The target was a heavy metal transporter from Hyphomicrobiales.

Target sequence, possibly a single domain of the protein: MKRKENPMTTTTFTVPDMTCAHCEKTIRGAVSDALPGADVTIDLAAHSVTIDGDAAKAEEAMREAGYSPERAG

Starting nanobody binder, numbered sequentially along the chain: QVQLVESGGGMVQPGGSLRLSCAASGFTFSKIHMSWVRRAPGKGPEWVSTIFAYGGDTTYADSVKGRFTISRDNAKNTLYLQMNSLKPEDTALYYCAKAVGGSRTLYSYWGQGTQVTVSS

The predicted pose of the binder on its target:
């Protein structure tokens, strides 16, 4: 059985330019497309996105969608 | 390299219609939201409309609601703005733009614009 390189790590991003429900929907869609099956938790009021999975791929997806994620942790 | 090329502007009488197009290249068009922004003579940029990538939601400035319709064709990498019931105050240079996040004021790229002139 091969271990996943980052299966149980959660990463929280601060995304200051995620300011509306449309922004949240876009980010959820972009991350889900890049990381199928990953858990994505978004707190719009806190401007935070927490994902279970490959943090680099999630960050790239958000940047490709036009947002500016920064790692919180 | 990102390129945004607007077209479809022209002169039209009040009450007329125009359809603007924006050809996009150098990025994955279908994954990002796109906006139209306009600059009237002697004024700063005014956000007009945004179409979002996921879900296809649209938003409009109050000054254009009910008259303008933003749309996109992801297969052709093209953004559109249908402008109906045009008014002299719609006279401006119209740009398609790639916003920073959900901003209505900060843009990472925009084209050279296409002129819309509404006069009698």
């Amino acid at each position: 059985m091969k271990r996943k390189e980052n299966p149980m790590t959660t990463t929280t991003f601060t995304v200051p330019d995620m300011t509306c429900a449309h922004c949240e929907k876009t980010i959820r869609g972009a991350v889900s497309d890049a990381l199928p099956g990953a858990d994505v938790t978004i707190d719009l009021a806190a401007h935070s996105v927490t994902i279970d999975g490959d943090a680099a791929k999630a960050e790239e997806a958000m940047r490709e969608a036009g947002y500016s994620p920064e790692r919180a942790g | 390299q990102v390129q945004l090329v607007e077209s479809g502007g022209g002169m039209v009488q009040p009450g007329g219609s125009l359809r603007l197009s924006c050809a996009a290249s150098g990025f994955t068009f279908s994954k990002i939201h796109m906006s139209w922004v306009r600059r009237a003579p002697g004024k700063g940029p005014e956000w007009v409309s945004t179409i979002f990538a996921y879900g296809g939601d649209t938003t409009y400035a109050d000054s254009v609601k009910g008259r303008f319709t933003i749309s996109r064709d992801n297969a052709k990498n093209t953004l559109y703005l249908q402008m109906n019931s045009l008014k002299p105050e719609d006279t401006a240079l119209y740009y398609c733009a790639k916003a920073v996040g959900g901003s209505r004021t900060l843009y990472s790229y925009w084209g050279q614009g296409t002129q819309v002139t509404v006069s009698s």

All structures and effects described here came from computational predictions, and none was measured.

The first candidate carried F52L, in the binder's CDR2 loop, where the phenylalanine lay against target H22. The calculation disfavored it, and the binder could no longer be placed reliably. A flat aromatic ring probably suited the histidine better than a branched aliphatic group did.

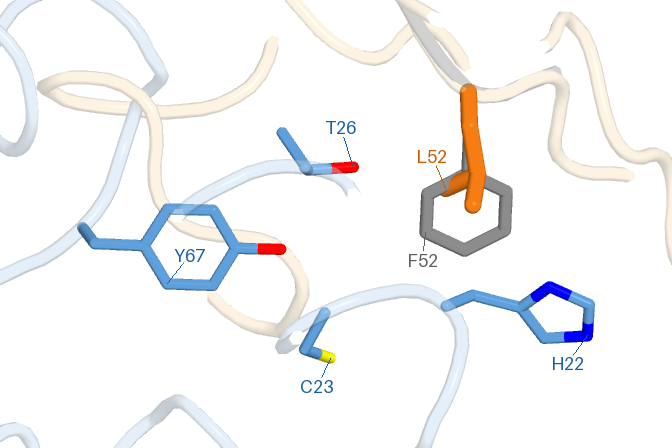
F52L overlaid on the parent pose, with the old side chain gray, the new one orange and target H22, C23, T26 and Y67 blue. Each close-up shows one of several predicted models, with close polar atoms joined by dashes; the text goes by what most predictions agree on, which may be fewer bonds.

G101P altered a CDR3 glycine whose backbone formed a hydrogen bond with the backbone of target G66. This replacement was predicted to diminish binding. No dependable pose emerged, perhaps because proline lacks an amide hydrogen and restricts the backbone shapes available for such pairing.

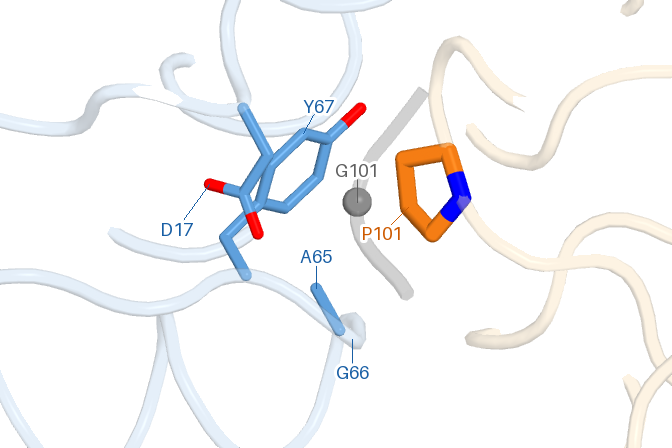
G101P beside target D17, A65, G66 and Y67.

In CDR2, D57F replaced an aspartate that lay against target H22 and K25, hydrogen bonding to the first and forming a salt bridge with the second. The result was a poorer predicted binder with an uncertain placement. Phenylalanine could supply neither polar interaction, which likely explained the loss.

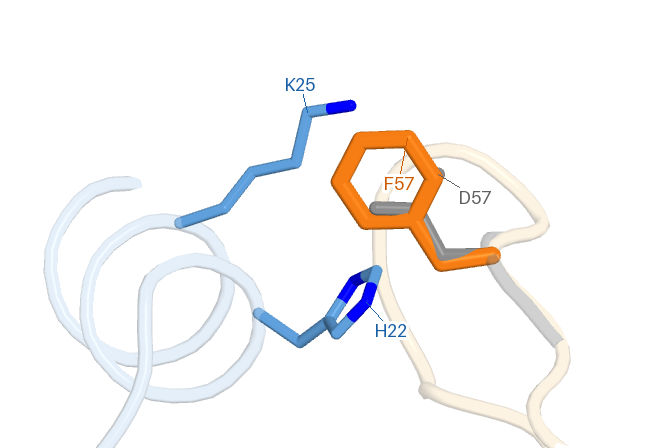
D57F overlaid on the parent pose near target H22 and K25.

Next came I32Y, at a CDR1 isoleucine resting on target A65. The predicted effect was negative. The complex was not well defined, and the longer tyrosine may have been too large for the space beside this target helix.

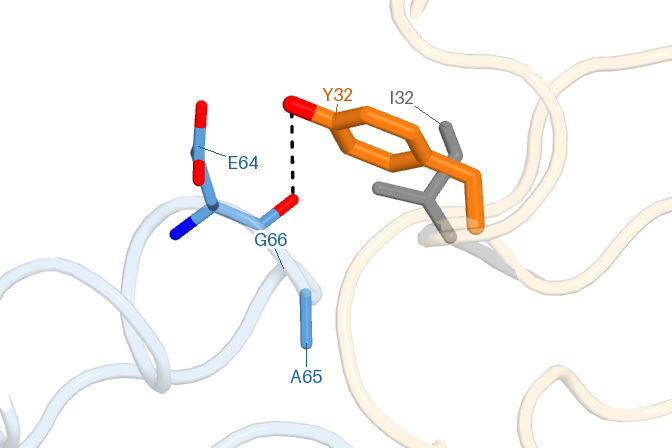
I32Y with target E64, A65 and G66.

G55L added a side chain to a CDR2 glycine that only grazed target K25. Predicted binding was essentially unchanged, so the starting design remained the parent sequence. The leucine lay against K25 and binder Y54 reached target D33, but binder T28 lost its hydrogen bond to target E64. These changes may have offset one another.

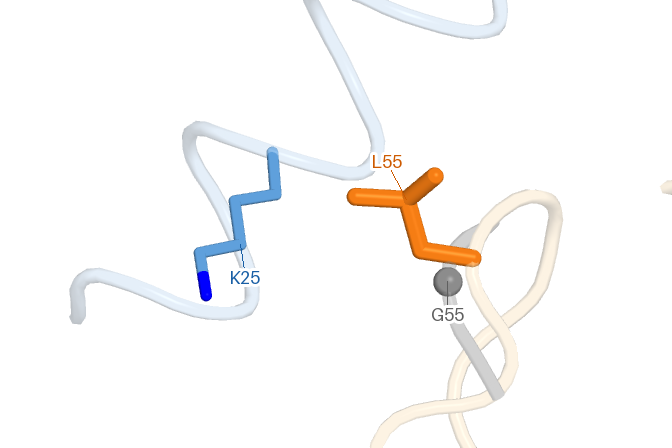
G55L next to target K25.

G55S put serine at the same glycine, on the edge of target K25. The calculation favored this candidate, and it became the parent sequence. Serine made contact with K25, the backbone of binder A53 gained a hydrogen bond to target T26, and binder Y54 met target D33. A small polar side chain plausibly let the whole loop settle against the helix.

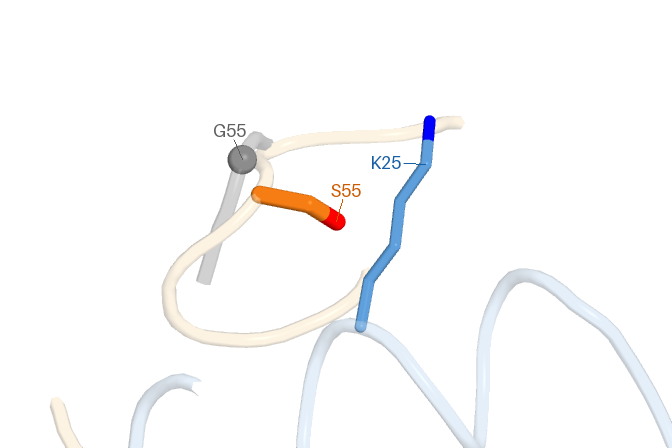
G55S next to target K25.

I32Y was then tried with S55 present, again replacing the isoleucine that touched target A65. It was predicted to diminish binding sharply. As before, no reliable arrangement was found, consistent with limited room at this position.

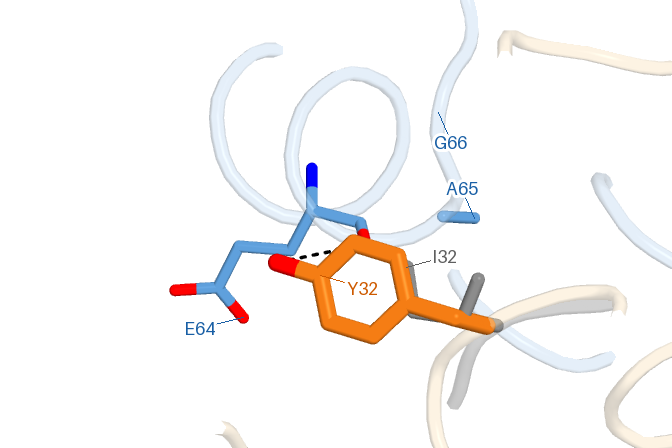
I32Y beside target E64, A65 and G66.

H33V+Y54N changed a CDR1 histidine that contacted target Y67 and a CDR2 tyrosine that covered target G29, A30 and D33. The pair was strongly disfavored by the calculation and left the binder's position unresolved. Losing the broad tyrosine surface may have mattered, but the two effects could not be separated.

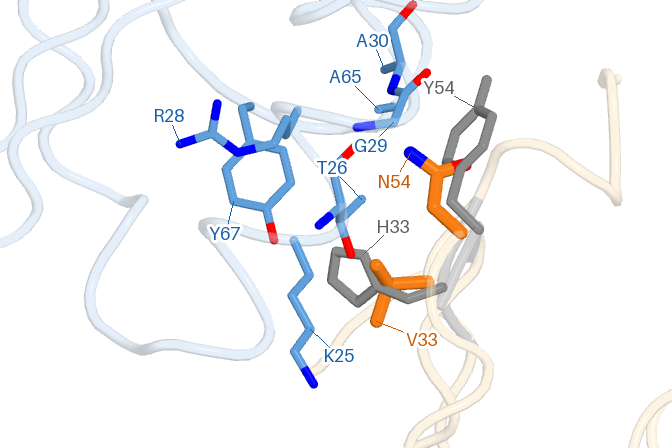
H33V+Y54N overlaid on the parent pose, with target K25, T26, R28, G29, A30, A65 and Y67.

Y54L changed only the tyrosine lying across target G29, A30 and D33. This was a far poorer predicted binder, with no trustworthy pose. Glycine and alanine leave a shallow patch on a helix, which a broad ring probably covered better than leucine could.

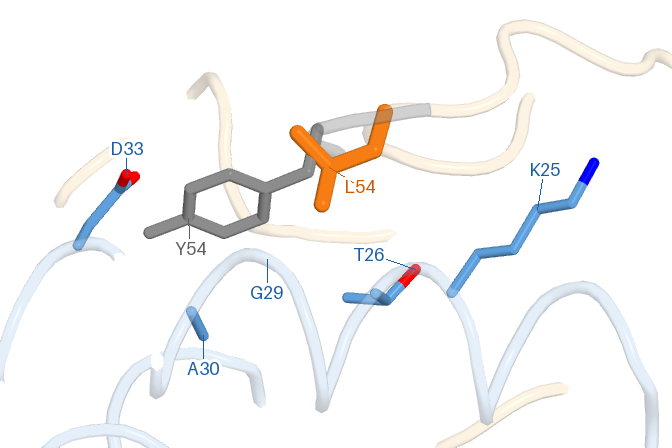
Y54L with target K25, T26, G29, A30 and D33.

With I32F, phenylalanine took the place of the isoleucine against target A65. The predicted effect was strongly negative, and the docking was uncertain. Since phenylalanine lacks tyrosine's hydroxyl, the bulk of the ring seemed the likely problem in both replacements.

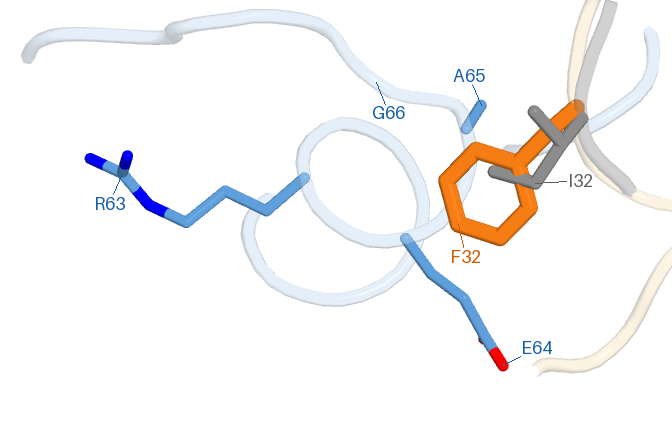
I32F overlaid on the parent pose near target R63, E64, A65 and G66.

F52L+A53K altered neighbors in CDR2: the ring against target H22 and the alanine whose backbone bonded to target T26. Predicted binding fell steeply, and no clear binding mode remained. F52L had already been disfavored alone in the starting design, so any added cost of the long, charged lysine was unknown.

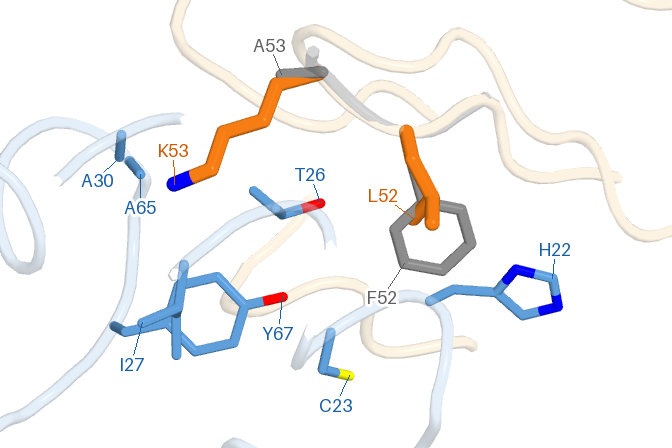
F52L+A53K overlaid on the parent pose, with target H22, C23, T26, I27, A30, A65 and Y67.

D57N exchanged the aspartate that engaged target H22 and K25 for its neutral amide counterpart. The calculation heavily disfavored it and gave no dependable placement. Asparagine has nearly the same size and can still form hydrogen bonds, so this result and D57F together suggested that the negative charge facing K25 was important.

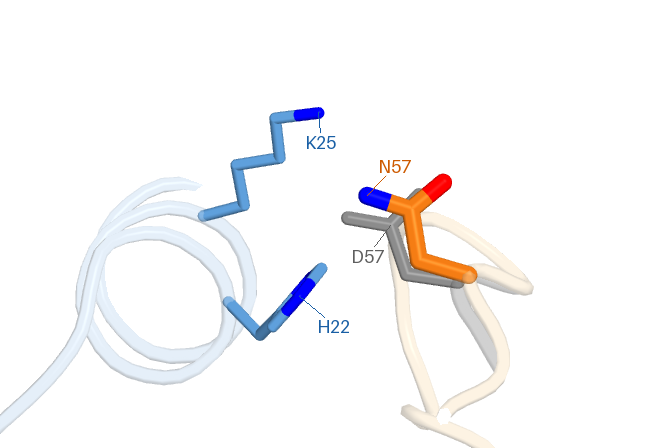
D57N overlaid on the parent pose near target H22 and K25.

H33T+A99F replaced the histidine against target Y67 and a CDR3 alanine that just brushed target G66. Together they were predicted to boost binding, and both entered the parent sequence. Binder T33 only skimmed target T26, while binder F99 lay against target G66 and Y67, and the backbone of binder G102 gained a hydrogen bond to target D17. The new ring appeared to take over the histidine's contact, although this candidate alone could not show which replacement helped.

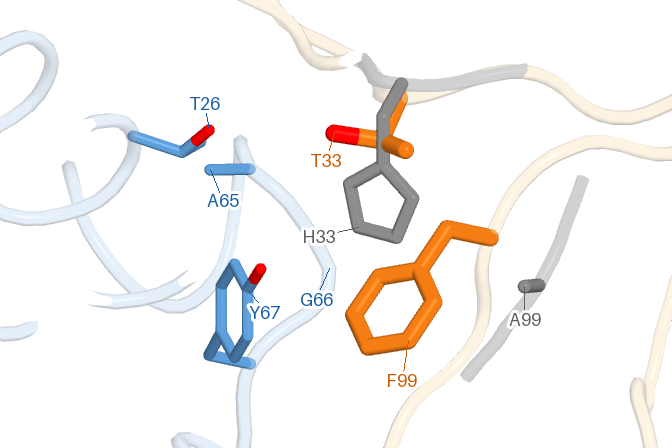
H33T+A99F with target T26, A65, G66 and Y67.

T59A shortened a CDR2 threonine that touched target H22. It gave a poorer predicted binder. Alanine kept no consistent contact with the target, presumably because it was too short to help binder F52 and D57 surround the histidine.

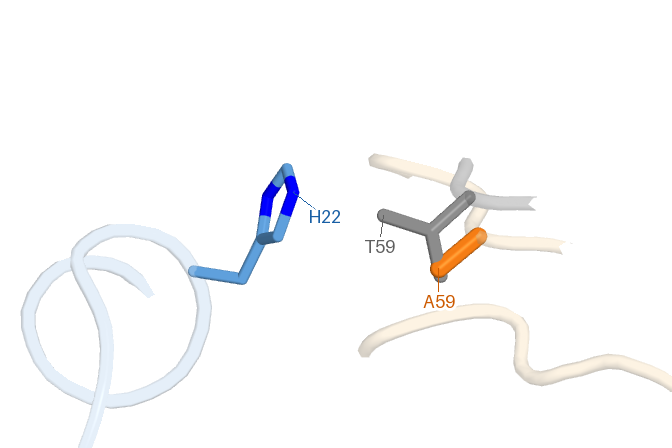
T59A next to target H22.

F99A restored alanine in place of the phenylalanine lying on target G66 and Y67. The predicted effect was positive, and this candidate, retaining T33 and S55, became the parent sequence. A99 had no persistent target contact, but binder Y54 gained one with target T26, and the backbone hydrogen bond of binder G102 moved from target D17 to Y67. Removing the ring may have let the loops seat more comfortably. Because only H33T now distinguished this sequence from the G55S candidate, the gain over that candidate belonged to the threonine, although its own sparse contacts did not explain why.

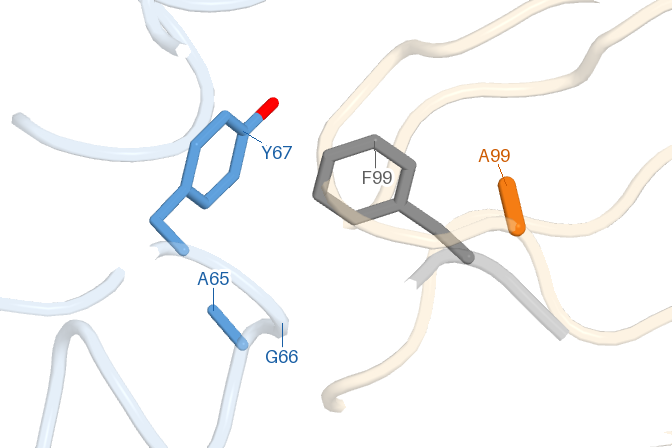
F99A with target A65, G66 and Y67.

S55T added a methyl group to the serine against target K25. It was predicted to diminish binding greatly. Threonine still touched K25, but binder Y54 lost its contact with target T26, a small change for so large an effect. Branching right beside the backbone may have strained the CDR2 turn, a problem that glycine, serine and leucine would all have avoided.

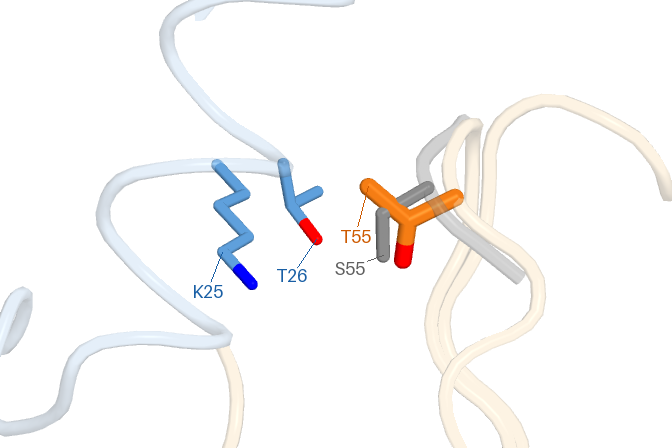
S55T with target K25 and T26.

In CDR1, K31V replaced the lysine that formed a salt bridge with target E64. This candidate was strongly disfavored by the calculation, and its pose was unreliable. The likely cause was that a short, uncharged valine could not pair with the glutamate.

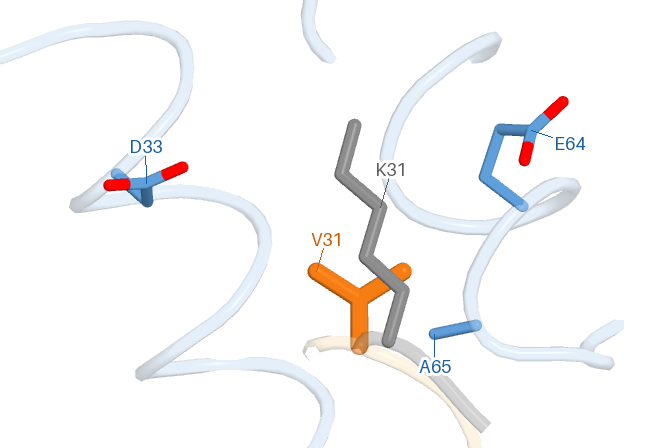
K31V with target D33, E64 and A65.

S55Y+G101K changed both the serine against target K25 and the glycine bonded to the backbone of target G66. The outcome was a much poorer predicted binder that could not be positioned with confidence. Either large side chain might have disturbed a closely fitted loop, and neither was tested alone.

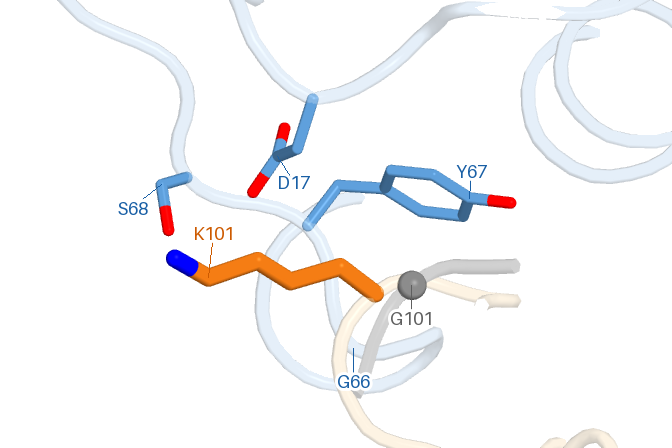
G101K with target D17, G66, Y67 and S68.

The best design overall was the starting nanobody with H33T+G55S. It was a far better predicted binder than the start, and its interface was modelled with moderate confidence.

Final sequence: QVQLVESGGGMVQPGGSLRLSCAASGFTFSKITMSWVRRAPGKGPEWVSTIFAYSGDTTYADSVKGRFTISRDNAKNTLYLQMNSLKPEDTALYYCAKAVGGSRTLYSYWGQGTQVTVSS

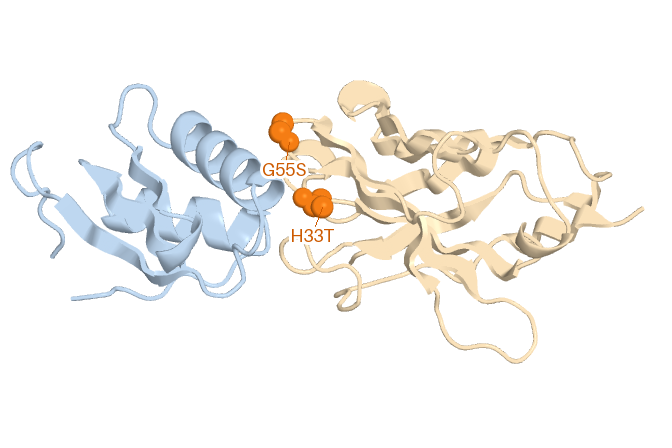
The whole final complex, with the target pale blue, the binder pale orange and the side chains that differ from the start as orange spheres.

Taken together, the predictions favored a binder whose CDR2 fitted closely along the target helix from H22 to D33. That meant aromatic rings at binder F52, against target H22, and at binder Y54, across target T26, G29, A30 and D33. It also meant a negative charge at binder D57 for target H22 and K25, a threonine at binder position 59 to reach H22, and a small serine at position 55 beside K25, with the binder's A53 backbone bonded to target T26.

On the target stretch from E64 to Y67, the predictions favored a positive binder K31 opposite E64 and a glycine at binder position 101, where the G101 and G102 backbones bonded to target G66 and Y67, respectively. Nearby in the binder, they preferred isoleucine to an aromatic ring at 32, threonine to histidine at 33 and alanine to phenylalanine at 99, even though the larger residues at 33 and 99 touched more of the target. The changes to avoid were removing either salt bridge, trading the CDR2 rings for leucine, shortening T59, and placing threonine at 55 or proline at 101.